Interviewer: What surface of the target does this nanobody cover?

Designer: It lies across two helices of a Bacteroidota acylphosphatase and their adjoining loops, where hydrophobic side chains sit among acidic ones. All structures and outcomes here are computed, with no experimental confirmation.

Interviewer: The target sequence is: MPTIHLVIKGKVQGVFFRATAKDVAKALDLKGWVKNTPEGDVEVLATGDEDAIRQFIEWSKRGPDKALVSSVAVTSLNEKPFNDFRIIRG

The starting nanobody is: QVQLVESGGGVVQPGRSLRLSCAASGFTSEVISMGWYRQAPGKQRELVARILIRSGRTNYADSVKGRFTISRDNSKNTMYLQMNSLKPEDTAVYYCAAFTLLPDSMVAAHWGQGTQVTVSS

Structure prediction before any mutation:
Amino acid sequence: MPTIHLVIKGKVQGVFFRATAKDVAKALDLKGWVKNTPEGDVEVLATGDEDAIRQFIEWSKRGPDKALVSSVAVTSLNEKPFNDFRIIRG
Amino acid sequence: QVQLVESGGGVVQPGRSLRLSCAASGFTSEVISMGWYRQAPGKQRELVARILIRSGRTNYADSVKGRFTISRDNSKNTMYLQMNSLKPEDTAVYYCAAFTLLPDSMVAAHWGQGTQVTVSS
């Protein structure tokens, strides 16, 4: 199953982005994690079905209502398995 | 108003089969996935099977792989769970669930009332 790395820039921290991303990822059966970065971005690592990943990327370009996403950078990685989807803090 | 109505539960002997149905109606937002969950007495609700709406891809709990099959009717908003080779450990209340993406990009979970499946040894 493919693994992707996302860097999501814009007004994306403090707007429930991570919590909403977790809900979307779980509904799409994606595994991995989401976190805030010190640079003010949101970072995601996700493994799952190719179509589910495309749907997640589509969602991330909008984000929750209070987010203002300016860009989403996507990198393909070698498959990395996970058992769940978690919010990482720190 | 979203409604999910399960049917097909019952009491059966081990090794037998049941087919659960979930009739869904009232969606006003995109459905991103649907699934079957179960809850046995004293246990937490667990995922049994999920189907992703756009791709049709299915996923199963390890405990049911090869025995259970989730499917959807192409012409109806009805989901099924074919449960073969039933075991006493499959005894639980089975819930139909749907997950929708709301206009504010939040996910809403919708649940049916549940249907009892009892496999007595």
């Amino acid at each position: 199953m493919p693994t992707i790395h996302l860097v999501i820039k814009g007004k994306v921290q403090g707007v429930f982005f991570r919590a909403t991303a977790k809900d979307v990822a779980k509904a799409l059966d994606l595994k991995g994690w989401v976190k805030n970065t010190p640079e003010g971005d949101v970072e995601v690592l996700a493994t799952g079905d190719e179509d589910a990943i495309r749907q997640f990327i589509e969602w991330s370009k909008r984000g929750p209502d209070k987010a203002l996403v300016s860009s989403v950078a996507v990198t393909s990685l070698n498959e990395k398995p996970f058992n769940d989807f978690r919010i990482i803090r720190g | 108003q979203v409604q999910l109505v399960e049917s097909g539960g019952g009491v059966v002997q081990p090794g037998r089969s049941l087919r659960l149905s979930c009739a869904a109606s009232g969606f006003t937002s995109e459905v991103i996935s649907m699934g079957w969950y179960r809850q046995a007495p004293g246990k937490q609700r667990e995922l049994v099977a999920r189907i992703l709406i756009r791709s049709g891809r299915t996923n199963y709990a390890d405990s049911v792989k090869g025995r259970f099959t989730i499917s959807r009717d192409n012409s109806k908003n009805t989901m099924y769970l074919q449960m073969n080779s039933l075991k006493p450990e499959d005894t639980a209340v089975y819930y139909c669930a749907a997950f929708t993406l709301l206009p504010d990009s939040m996910v809403a979970a919708h649940w049916g009332q549940g249907t009892q499946v009892t496999v007595s040894s």

Numbering is sequential along each chain, with no antibody scheme. Swaps are always in the binder, and the first is R54->H in CDR2. The arginine rests against target Q55 and forms a salt bridge with E58. If built, would this variant be expected to beat the start at binding?

Designer: Probably not; it is predicted to fall far short. No reliable bound arrangement emerges, so contacts cannot explain why.

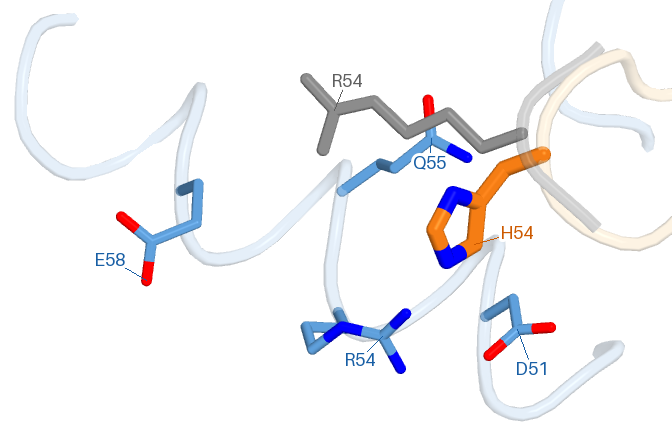
Binder R54->H is shown with the old side chain gray, the new one orange, and target D51, Q55 and E58 blue. Each close-up shows one of several predicted models, with close polar atoms joined by dashes; the text goes by what most predictions agree on, which may be fewer bonds.

Interviewer: Binder R57, also in CDR2, forms a salt bridge with target D49. Is R57->S worth pursuing for binding?

Designer: No, it is predicted to bind worse. Serine hydrogen-bonds to D49, and binder L52 gains contact with target A52, but these apparently cannot replace the long, charged side chain.

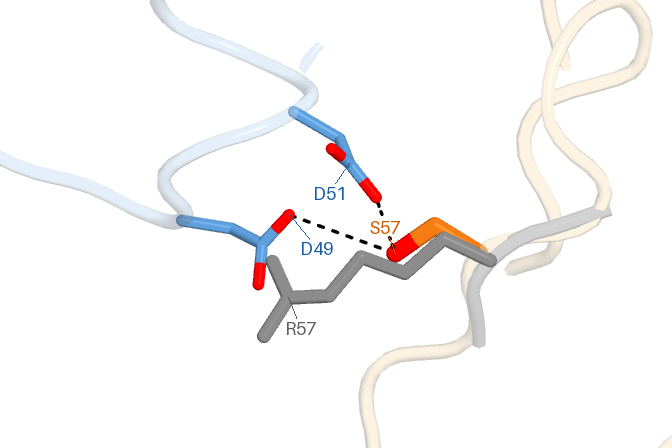
R57->S is shown near target D49 and D51, with the old binder laid onto the new pose.

Interviewer: In CDR3, V107 sits against target D23 and V24. Is the V107->N variant predicted to bind more weakly or more strongly than the best design so far?

Designer: More weakly, most likely. Asparagine finds no steady partner and, despite new contacts elsewhere, binder S105 loses its hydrogen bonds to target W59 and G63. The nonpolar valine may help seat the loop.

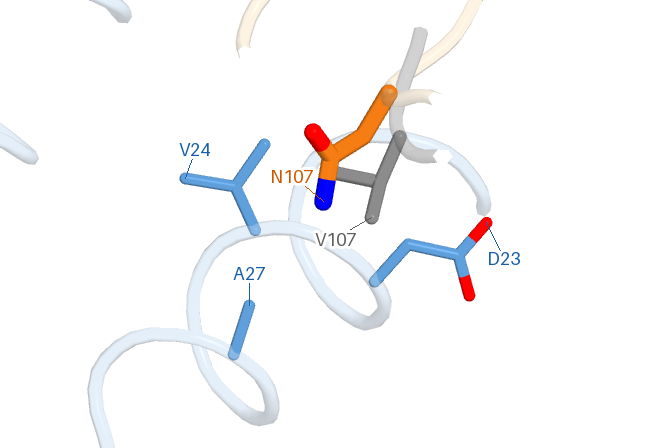
V107->N is shown beside target D23, V24 and A27.

Interviewer: In CDR2, L52 leans on target L28. Sort L52->I by its prediction: stronger binder, weaker binder or no change.

Designer: A much weaker binder, as modelled. Its placement is uncertain, so I can only suggest that branching nearer the backbone fits poorly here.

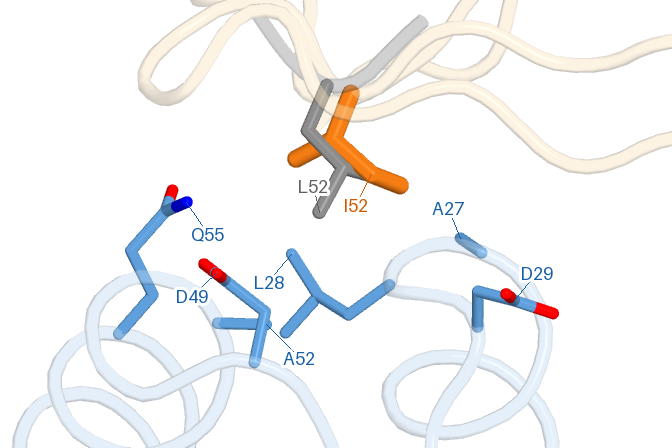
L52->I is shown near target L28, D49 and A52.

Interviewer: R54->L replaces the arginine that meets target Q55 and E58. Would that variant outdo the best design so far?

Designer: Probably not; it is expected to bind worse. The prediction settles on no dependable pose, leaving the cause open.

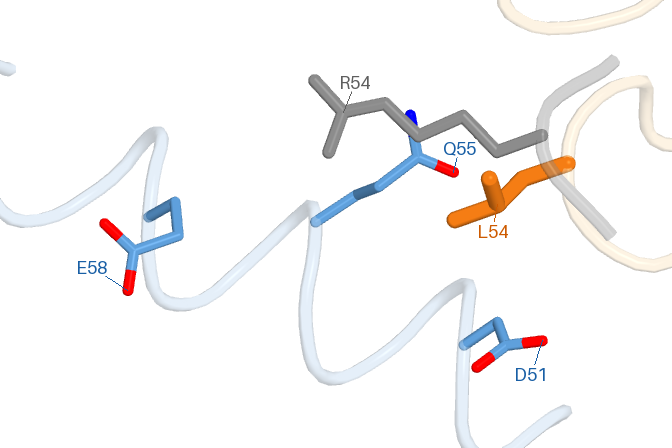
R54->L is shown with target D51, Q55 and E58.

Interviewer: In CDR1, I32 touches target A27. Is I32->L worth pursuing?

Designer: Yes, predicted binding is far better, and this becomes the best design so far. Leucine keeps A27 and also reaches target L28. Moving the branch outward probably lets it cover more of this hydrophobic helix end.

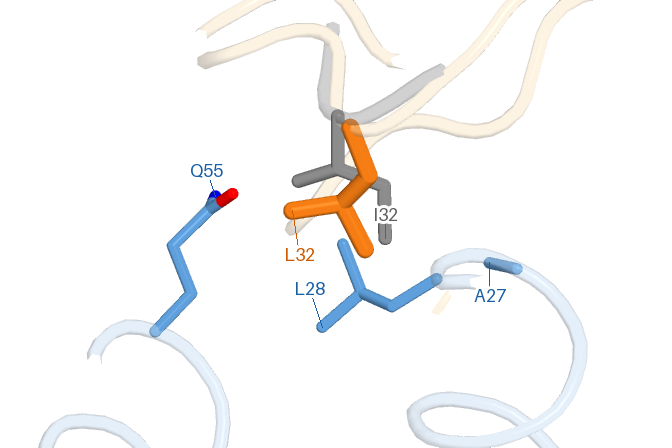
I32->L is shown beside target A27, L28 and Q55.

Interviewer: In CDR3, D104 lies near the like-charged target D65, and M106 touches target T20. Is D104->S/M106->Y expected to weaken or strengthen binding?

Designer: Strengthen it, most likely, and both swaps carry forward. Serine lies against D65 with a hydrogen bond between their backbones, while tyrosine touches target T20 and P64. Relief of charge repulsion is plausible, but this trial cannot divide the credit.

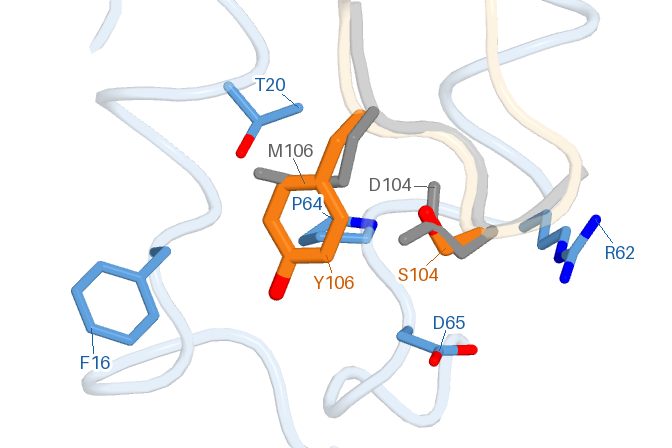
D104->S/M106->Y is shown with target T20, P64 and D65.

Interviewer: Binder R54 still meets target Q55 and E58. Where does R54->V belong: stronger, weaker or no change?

Designer: No real change is predicted, so arginine stays. Valine contacts target D51 and Q55, and binder S55 gains a hydrogen bond to target D49, perhaps offsetting the lost salt bridge. The histidine and leucine variants at this position build on the starting design, so they are not directly comparable.

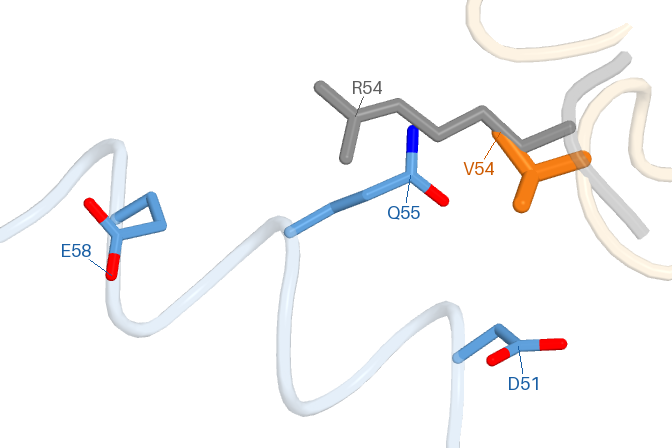
R54->V is shown near target D51, Q55 and E58.

Interviewer: In CDR1, E30 now hydrogen-bonds to target Q55, and S33 to the backbone of target A27. If built, would E30->T/S33->W beat the best design so far?

Designer: Probably not; computed binding falls far short, with no trustworthy pose. Tryptophan may be too bulky where serine approaches the target backbone, though either swap could be responsible.

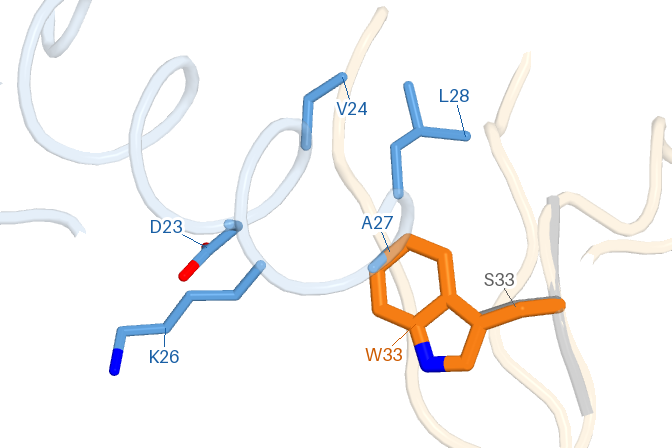
S33->W is shown near target K26, A27 and L28, with the variant laid onto the earlier design's pose.

Interviewer: Back at the arginine facing target Q55 and E58, is R54->P worth pursuing?

Designer: No, it is modelled to bind far worse. Proline only grazes Q55. Since valine manages without the salt bridge, lost packing or a constrained backbone seems the likelier cause.

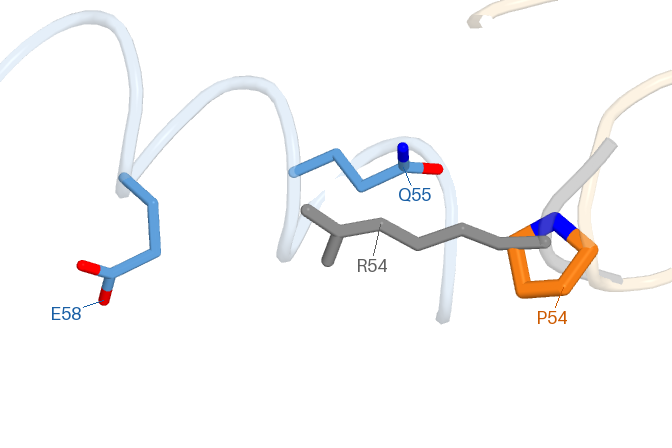
R54->P is shown beside target Q55 and E58.

Interviewer: E30->I/R54->P changes two binder residues that contact target Q55. Is it weaker or stronger than the best design so far?

Designer: Much weaker, by prediction. Isoleucine holds no steady contact and proline hardly reaches Q55, although binder L52 picks up target D49. Proline alone already does badly, so the isoleucine's effect is unclear.

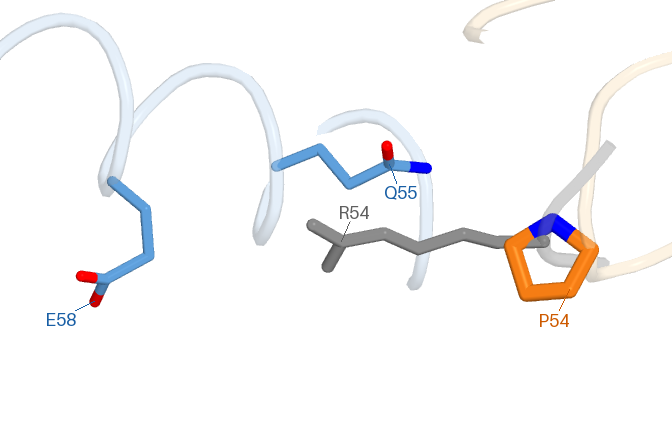
R54->P in this paired variant is shown with target Q55 and E58.

Interviewer: Binder Y106 rests on target T20 and P64. How would you sort Y106->A: stronger, weaker or unchanged?

Designer: About unchanged in the prediction, and tyrosine stays. Alanine merely brushes T20, so the ring seems dispensable. That points to D104->S as the likelier source of their joint gain.

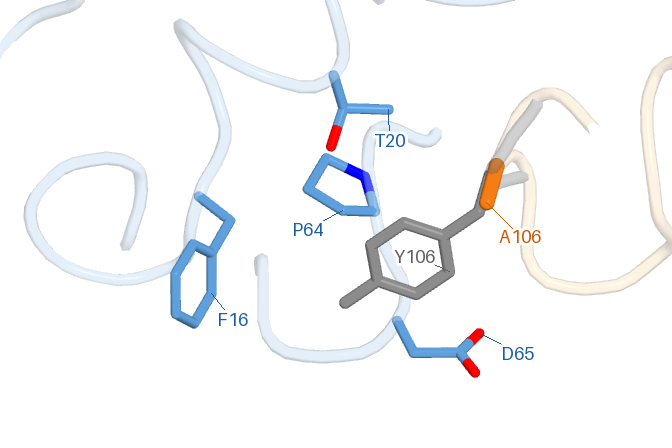
Y106->A is shown near target F16, T20 and P64.

Interviewer: In CDR2, R50 hydrogen-bonds to the backbone of target K26 and forms a salt bridge with D29. In CDR3, L101 lies against target W59. Would R50->K/L101->Q beat the best design so far?

Designer: Probably not; expected binding is far weaker. Lysine keeps the backbone bond but loses D29, and glutamine scarcely meets W59. Either the lost charge pairing or the lost hydrophobic contact could matter.

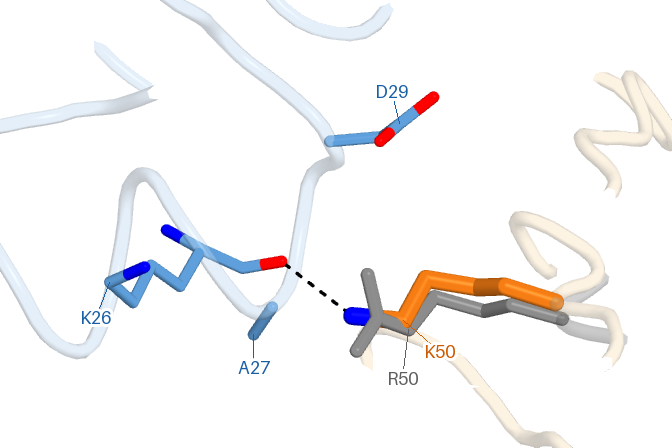
R50->K is shown with target K26, A27 and D29.

Interviewer: L52->W/L101->T replaces the leucines touching target L28 and W59. Is it worth pursuing?

Designer: No, predicted binding is worse. Tryptophan spreads over target L28, D49, D51 and A52 and hydrogen-bonds to D49, while threonine only skims target Q55. The binder shifts, bringing its framework Y37 and L47 to target D29. Binder L32 trades target A27 and L28 for Q55, and binder E30 loses its hydrogen bond. The shift may cost more than it adds, though neither swap is isolated.

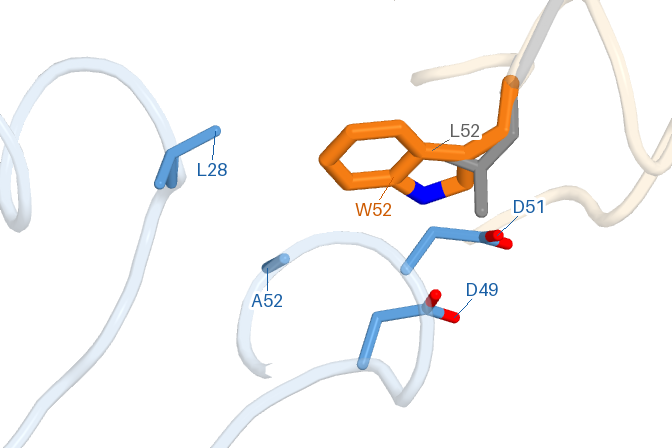
L52->W is shown with target L28, D49, D51 and A52, with the old binder laid onto the new pose.

Interviewer: In CDR2, R54 meets target Q55 and E58, and N59 touches target D29. Is the R54->A/N59->H variant expected to bind more weakly or more strongly?

Designer: More weakly, the prediction suggests. Histidine keeps the D29 contact, while alanine makes little contact with Q55. Reduced packing is a possible reason, but histidine may contribute.

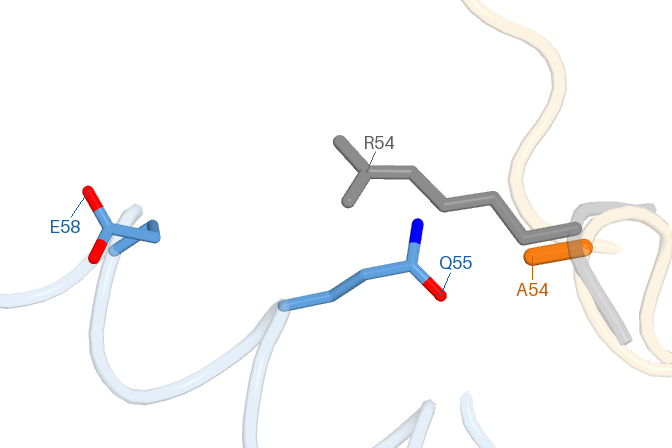
R54->A is shown near target Q55 and E58.

Interviewer: In CDR3, S105 hydrogen-bonds through its backbone to target W59 and also bonds to the backbone of target G63. Which bin takes S105->H: stronger, weaker or no change?

Designer: Stronger, as computed, making it the best design so far. Histidine keeps both bonds and settles against target W59, R62 and G63. Its ring probably fills space that serine leaves empty.

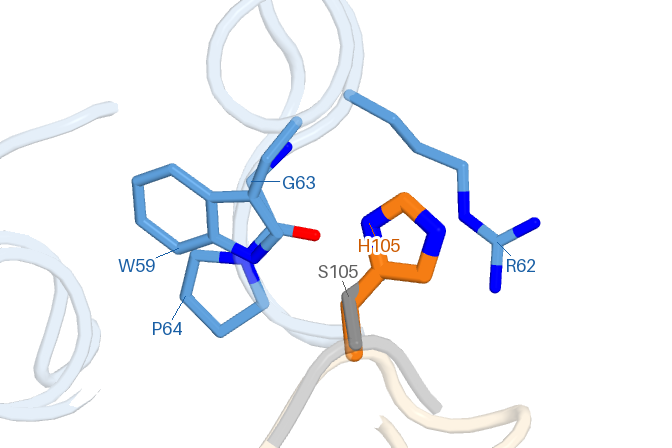
S105->H is shown beside target W59, R62, G63 and P64.

Interviewer: Which design comes out best overall?

Designer: The one carrying I32->L/D104->S/S105->H/M106->Y, predicted to bind far better than the start, with a confidently modelled interface.

Its sequence is: QVQLVESGGGVVQPGRSLRLSCAASGFTSEVLSMGWYRQAPGKQRELVARILIRSGRTNYADSVKGRFTISRDNSKNTMYLQMNSLKPEDTAVYYCAAFTLLPSHYVAAHWGQGTQVTVSS

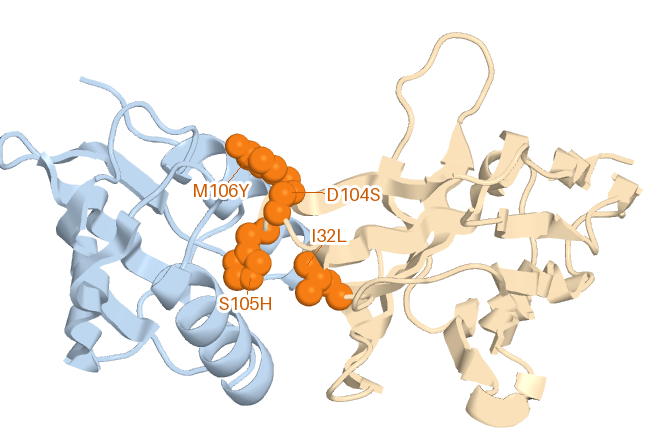
The final complex is shown with the target pale blue, the binder pale orange, and side chains that differ from the start as orange spheres.

Interviewer: What does this target want from a binder?

Designer: The predictions favor closely fitted hydrophobic side chains in the middle: binder L32 and L52 over target A27 and L28, and binder V107 against target D23 and V24. Shape matters, since isoleucine does far worse at either leucine position. In CDR3, they favor H105 against target W59 and, less certainly, a neutral residue at binder position 104 beside target D65. Binder position 106 accepts tyrosine or alanine.

Around that center, they favor binder R57 near target D49, and arginine or valine at binder position 54 against target Q55, although neither arginine retains its salt bridge in the final model. Binder E30, S33, R50 and L101 look worth keeping, on evidence from paired swaps only. The predictions argue against proline, histidine or leucine at binder position 54, serine at 57 and asparagine at 107, and more tentatively against tryptophan's bulk at 33 or 52.